The binder covers a mostly helical surface of a bacterial DUF2200 family protein, where nonpolar side chains lie among charged ones. It is a nanobody, numbered sequentially along the chain rather than by an antibody scheme. All structures and effects on binding are predictions, presumably sensible ones, and none has been measured.

Target sequence: MDRNGRIYDTAFADVYPLYVAKAERKGHTRAEVDTVITWLTGYDDARLADHLAARTSFRDFFAAAELNPRASLVTGVICGVRIEELDDELMQQIRRLDKLVDEVARGRAMSKVLREG

Starting nanobody: EVQLVESGGGLVQPGGSLTLSCAASGFTFSDYTMAWYRQAPGKKRELVAYITPSGTTIYMKSVKGRFTISRDNAKNSVYLQMNSLRAEDTAVYYCAAVKDIYSSWYWGQGTLVTVSS

This is the structural model for those sequences.
Amino acid sequence: MDRNGRIYDTAFADVYPLYVAKAERKGHTRAEVDTVITWLTGYDDARLADHLAARTSFRDFFAAAELNPRASLVTGVICGVRIEELDDELMQQIRRLDKLVDEVARGRAMSKVLREG
Amino acid sequence: EVQLVESGGGLVQPGGSLTLSCAASGFTFSDYTMAWYRQAPGKKRELVAYITPSGTTIYMKSVKGRFTISRDNAKNSVYLQMNSLRAEDTAVYYCAAVKDIYSSWYWGQGTLVTVSS
């Protein structure tokens, strides 16, 4: 039942270790996952840790974020959907995070993952 | 059939130690992120610790430095060593397993830990 936005009420902390595991499966690190999370959300490491400890929902996690101005450059297909065609802003942000973690796992250079050039 | 069976709960005095065990069956254990969660009366279920397939550990602030999660892939088991126990650690402790982002979680039935003088 997750495709209809039920992820919105899921604690970010329940999914975060799966992002880490996905990256690690391909020889990448927790630090790289944290880099893309903090890049996207504007959080520093301490604020990210606070959200994990508080079990902040995805909805509230992204509501409190100060999204990176370059977040709109995170486009393309992830999980069978094209990010830029999504109507729901919250789902779009969640899929942008999914895409960034996927790019880390695939070994894309961090400068390209962070849309630096 | 997936099974997660916790053991090792009990009554312990403040400052004491306890080791929880979780025996898993019905899935490829080494591919799964394993976790301990806990739920105290009147509180929501909270993360205690995760351990990824590669062995990276993630702890919530309230237990970091006191609790240690570990896994033994040969025995299909995950453990939680709990030291310096406090009354606030009283809860039902649940073993959990999950493979991928958006996958269903498997949960054990829980084991009660009571910290009381």

The first design changes T to V at position 33 in CDR1 and S to K at position 54 in CDR2. The threonine rests on target L18, and the serine hydrogen-bonds to target E24. The pair is predicted to boost binding and becomes the parent. Valine keeps the L18 contact, while lysine lies against E24. A better nonpolar match or complementary charge could be responsible.

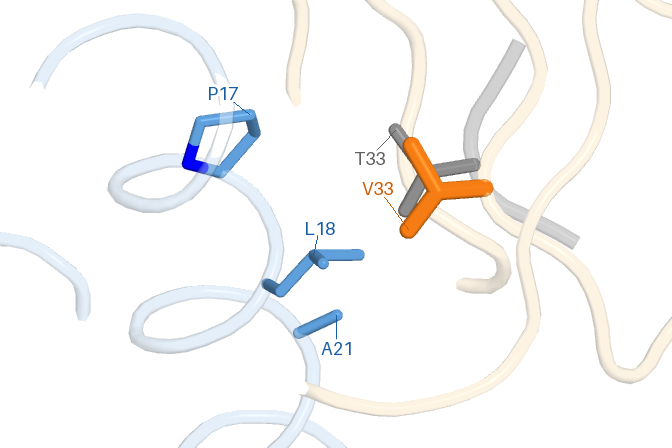
T to V at position 33 beside target P17, L18 and A21, with the old side chain gray, the new orange and target residues blue. In every panel, a dashed line is a polar contact in that particular model; only those that persist from model to model count as bonds in the text.

In CDR2, T to F at position 52 accompanies P to V at position 53. The threonine touches target A21 and hydrogen-bonds to E24, while the proline grazes A21. The modelled interface deteriorates sharply. No reliable pose emerges, perhaps because phenylalanine is bulky and lacks the bonding hydroxyl.

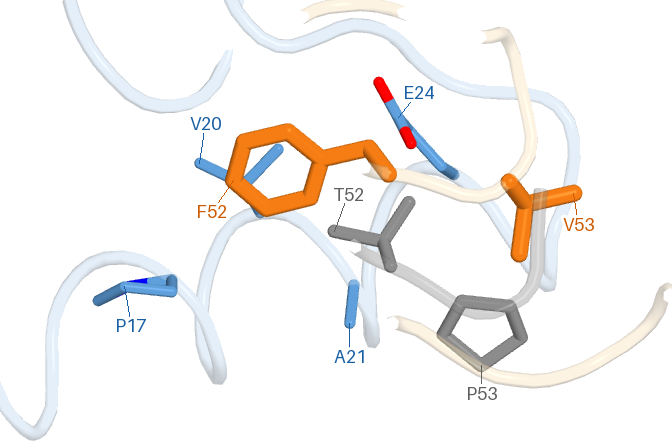
T to F at position 52 and P to V at position 53, near target V20, A21 and E24.

D to E at position 31, which skims target R25, joins K to L at position 54, which lies against target E24. This is predicted to diminish binding. Both contacts persist, so losing the positive charge beside E24 is a plausible cause.

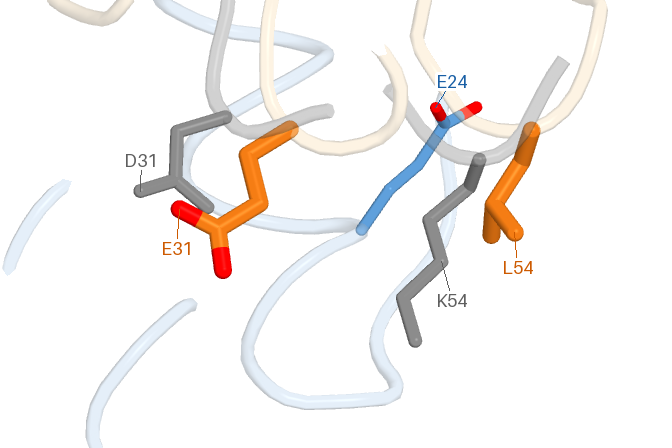
K to L at position 54 and D to E at position 31, with target E24.

In CDR3, I to P at position 101 comes with W to R at position 105. The isoleucine sits against target L18 and Y19, and the tryptophan brushes D14. The pair is predicted to be tolerated, and the parent stays. Proline retains only L18 and the loop loses its bonds to target R25, but an arginine hydrogen bond to the D14 backbone may compensate.

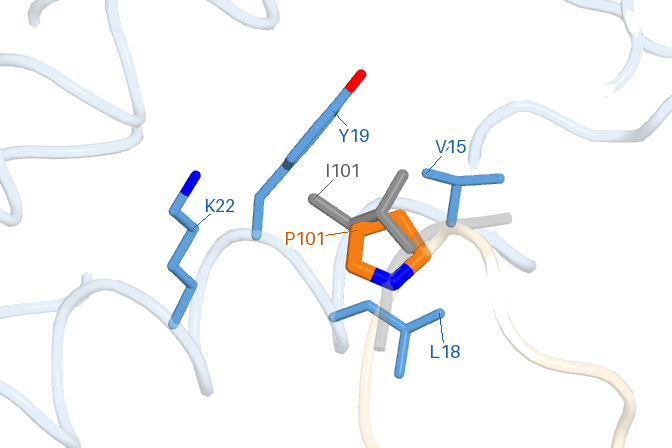
I to P at position 101, near target V15, L18, Y19 and K22.

P to L at position 53 replaces a residue that scarcely reaches target A21. The mutation is computed to be unfavorable. Leucine meets target A21 and R25, but binder D100 loses its salt bridge to R25 and binder Y102 its hydrogen bond to target D98. The added bulk may shift the nanobody.

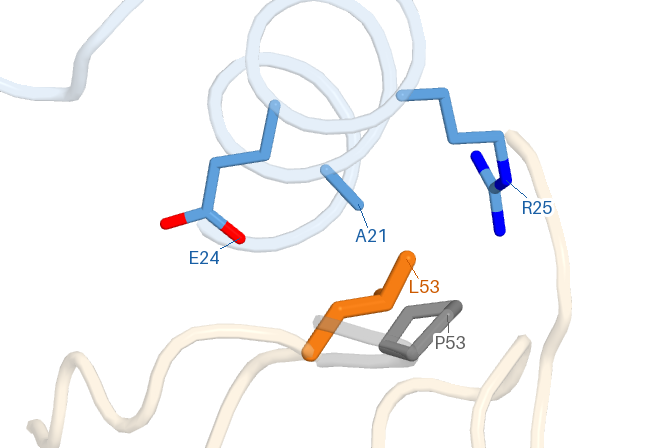
P to L at position 53, beside target A21, E24 and R25.

Another design combines D to R at position 31, near target R25, with Y to T at position 102. The tyrosine contacts target I7 and hydrogen-bonds to R95 and D98. Predicted binding is essentially unchanged, and neither mutation is kept. Neither new residue makes a lasting contact, though fresh packing elsewhere, on target P17 and D14, may offset the loss.

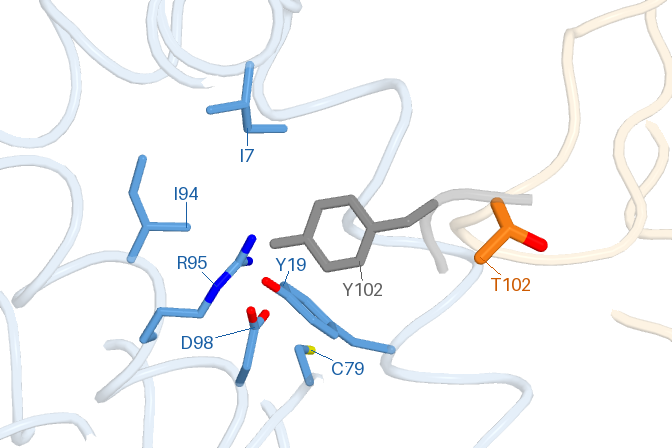
Y to T at position 102, among target I7, Y19, R95 and D98.

D to E at position 31 returns beside target R25, now with I to Y at position 58, which leans on target Y16 and R30. The modelled interface deteriorates. Glutamate still only skims R25, while tyrosine settles on target L52 instead, suggesting that the ring fits the original site poorly.

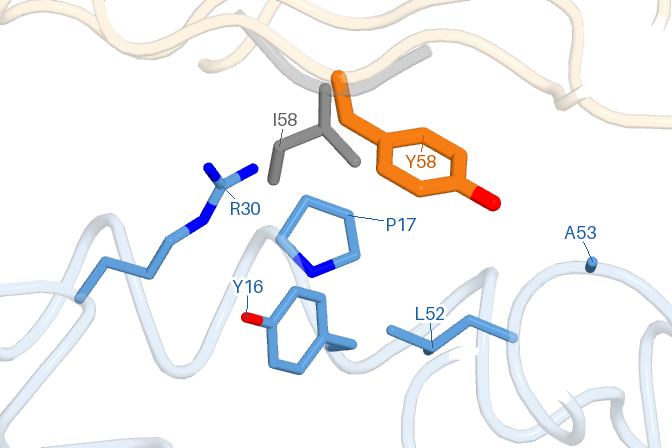
I to Y at position 58, near target Y16, R30 and L52.

I to V at position 58 and Y to D at position 102 alter the residues facing target Y16 and R30, and I7, R95 and D98, respectively. The design is computed to be neutral, so the parent stands. Valine just reaches R30, and aspartate finds no stable partner. The contacts do not explain why this costs so little.

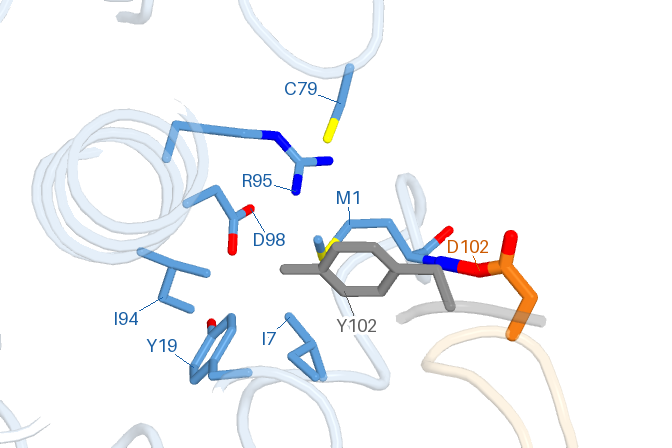
Y to D at position 102, among target I7, Y19, R95 and D98.

V to F at position 33, on target L18, is paired with I to Q at position 58, on target Y16 and R30. The result is predicted to be severely damaging. The nanobody cannot be placed with confidence, possibly through crowding at one nonpolar contact or added polarity at the other.

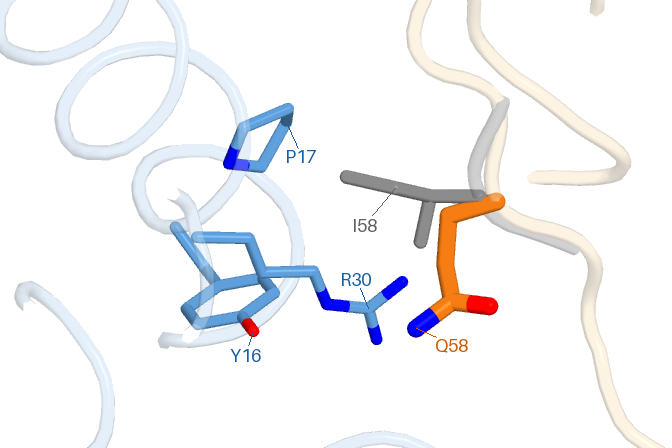
I to Q at position 58, overlaid on the parent's pose near target Y16, P17 and R30.

T to M at position 52 and T to W at position 56 replace two residues that hydrogen-bond to target E24. Together they are predicted to diminish binding greatly. No dependable pose results, plausibly because larger side chains displace both hydroxyls that served the carboxylate.

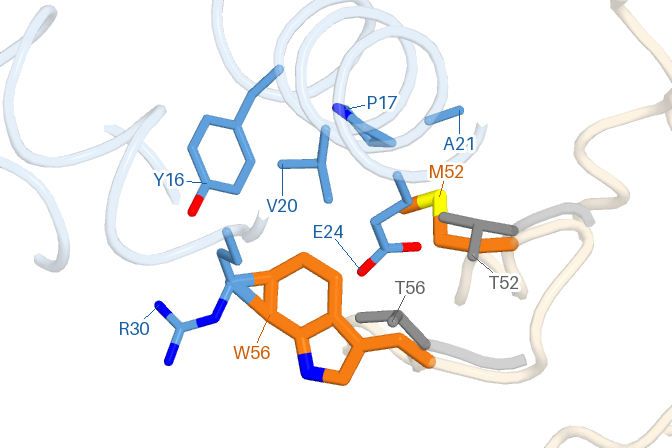
T to W at position 56 and T to M at position 52, near target V20, A21 and E24.

D to E at position 100 lengthens a side chain that forms a salt bridge with target R25. The modelled interface improves, giving a new parent. Glutamate gives up the bridge and merely brushes target L18, but binder V33 gains target P17, and binder Y102 gains packing on target V15 and a hydrogen bond to Y19. Release from R25 may let CDR3 settle better.

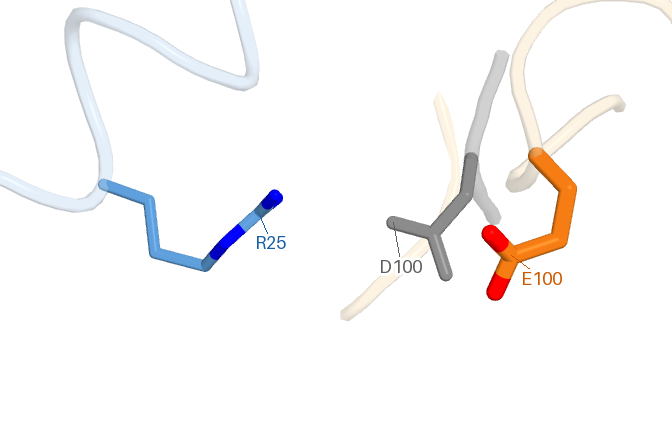
D to E at position 100, with target R25.

E to R at position 100, in light contact with target L18, accompanies S to G at position 103, which has no steady partner. This is predicted to be advantageous, and both mutations are carried forward. The contacts are unchanged and offer no explanation, although charge or loop flexibility could matter.

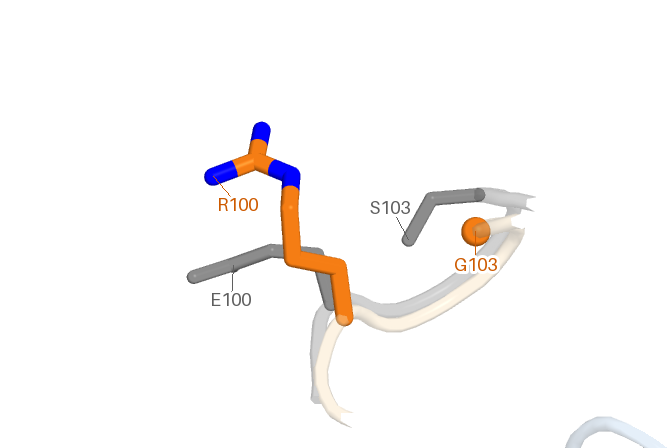
E to R at position 100 and S to G at position 103, with no target residue close enough to draw.

I to P at position 101 now appears alone, again replacing the residue on target L18 and Y19. It is computed to be unfavorable. Proline misses Y19, and binder W105 loses its hydrogen bond to the backbone of target D14. The earlier tolerance may have depended on arginine at position 105 or on that parent's different loop.

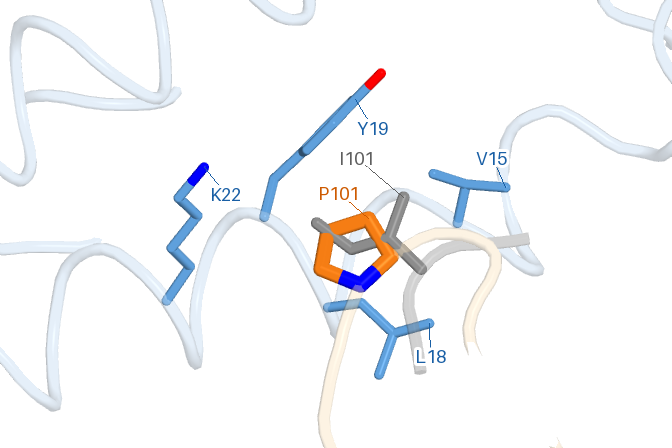
I to P at position 101, beside target V15, L18, Y19 and K22.

P to E at position 53 and R to H at position 100 change residues that graze target A21 and L18, respectively. The modelled interface deteriorates markedly. Glutamate forms a salt bridge with target R25, but binder Y37 leaves target R55 and binder Y50 loses its bond to target A13. Engaging R25 may pull the nanobody from better contacts.

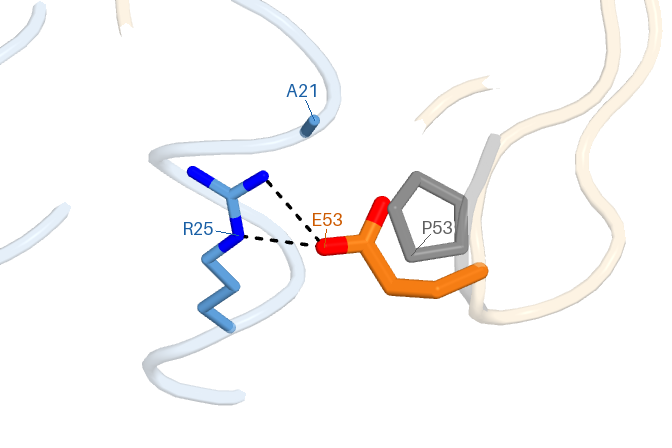
P to E at position 53, with target A21 and R25.

K to G at position 54, against target E24, comes with K to E at position 99, which skims target L18. The pair is predicted to be strongly damaging. Glycine hardly reaches E24, and glutamate stays peripheral. As with leucine at position 54, removing the lysine from this acidic neighbor probably contributes.

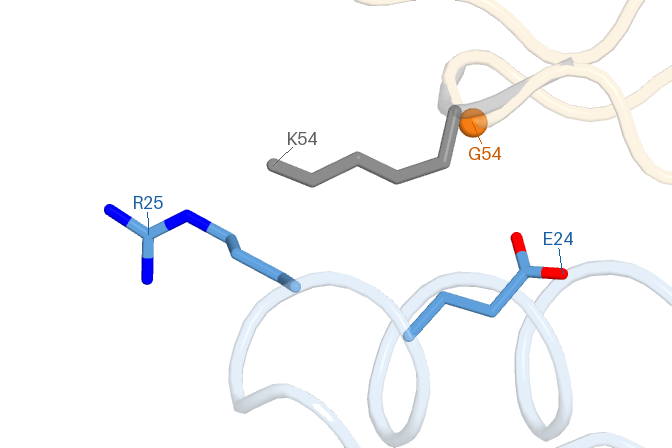
K to G at position 54, with target E24 and R25.

V to I at position 33, on target P17 and L18, joins Y to D at position 102. The tyrosine now nestles against target I7, V15 and F58 and hydrogen-bonds to Y19 and D98. This design is computed to be highly unfavorable. Isoleucine adds target A21, whereas aspartate only brushes target M1. The tyrosine may matter more in this parent, though the isoleucine could share the blame.

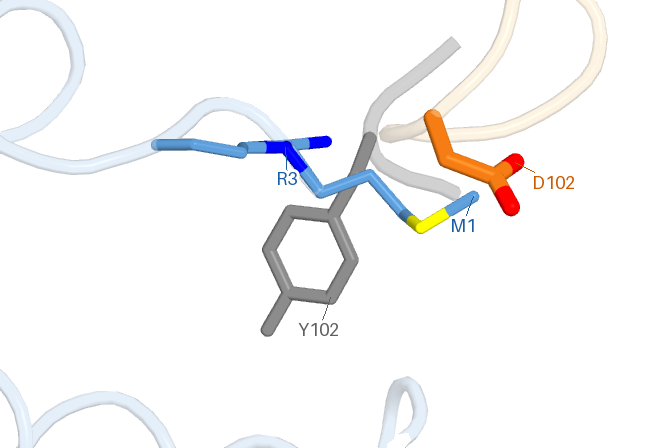
Y to D at position 102, with the parent overlaid on the new pose near target M1 and R3.

R to Y at position 100, at the edge of target L18, is combined with Y to K at position 102, replacing the same well-packed ring. These mutations are predicted to diminish binding. The new tyrosine remains marginal, while lysine touches target C79 and approaches R95, whose like charge probably repels it.

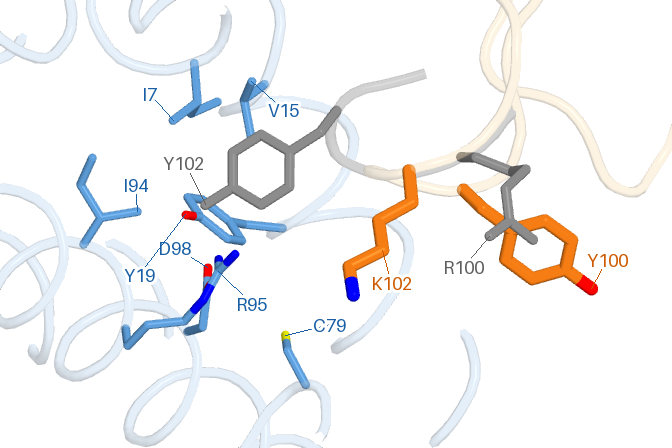
Y to K at position 102 and R to Y at position 100, with target C79, R95 and D98.

The best design carries V33, K54, R100 and G103. It has a confidently modelled interface and is predicted to bind far better than the starting nanobody.

Final sequence: EVQLVESGGGLVQPGGSLTLSCAASGFTFSDYVMAWYRQAPGKKRELVAYITPKGTTIYMKSVKGRFTISRDNAKNSVYLQMNSLRAEDTAVYYCAAVKRIYGSWYWGQGTLVTVSS

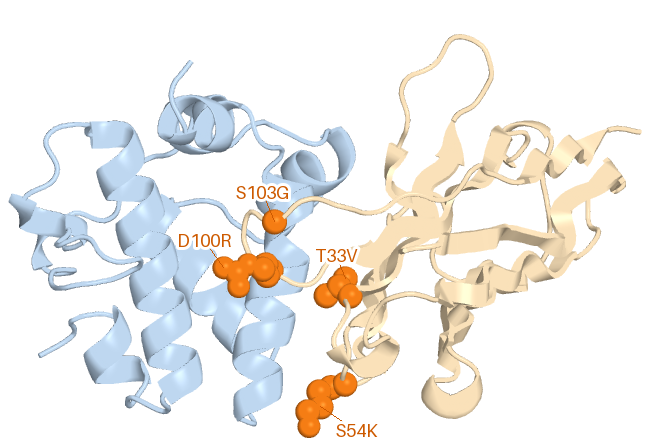
The final complex, with the target pale blue, the binder pale orange and side chains that differ from the start as orange spheres.

The predictions favor compact nonpolar side chains along the target helix, with binder V33, V98 and I101 around target L18, and binder I58 on target Y16 and R30. Target E24 is best served by small hydroxyl-bearing residues at binder positions 52 and 56 and a lysine at 54. Binder Y37, Y50 and W105 supply hydrogen bonds around target A13 and D14. In the final loop, tyrosine is favored at position 102, offering both a ring for packing and a hydroxyl for bonding.

The changes to avoid, mostly inferred from paired mutations, are large side chains at binder positions 33, 52 and 56, tyrosine or glutamine at 58, replacement of the proline at 53 and, in the final loop, proline at 101 or a charge at 102. A salt bridge to target R25 appears dispensable.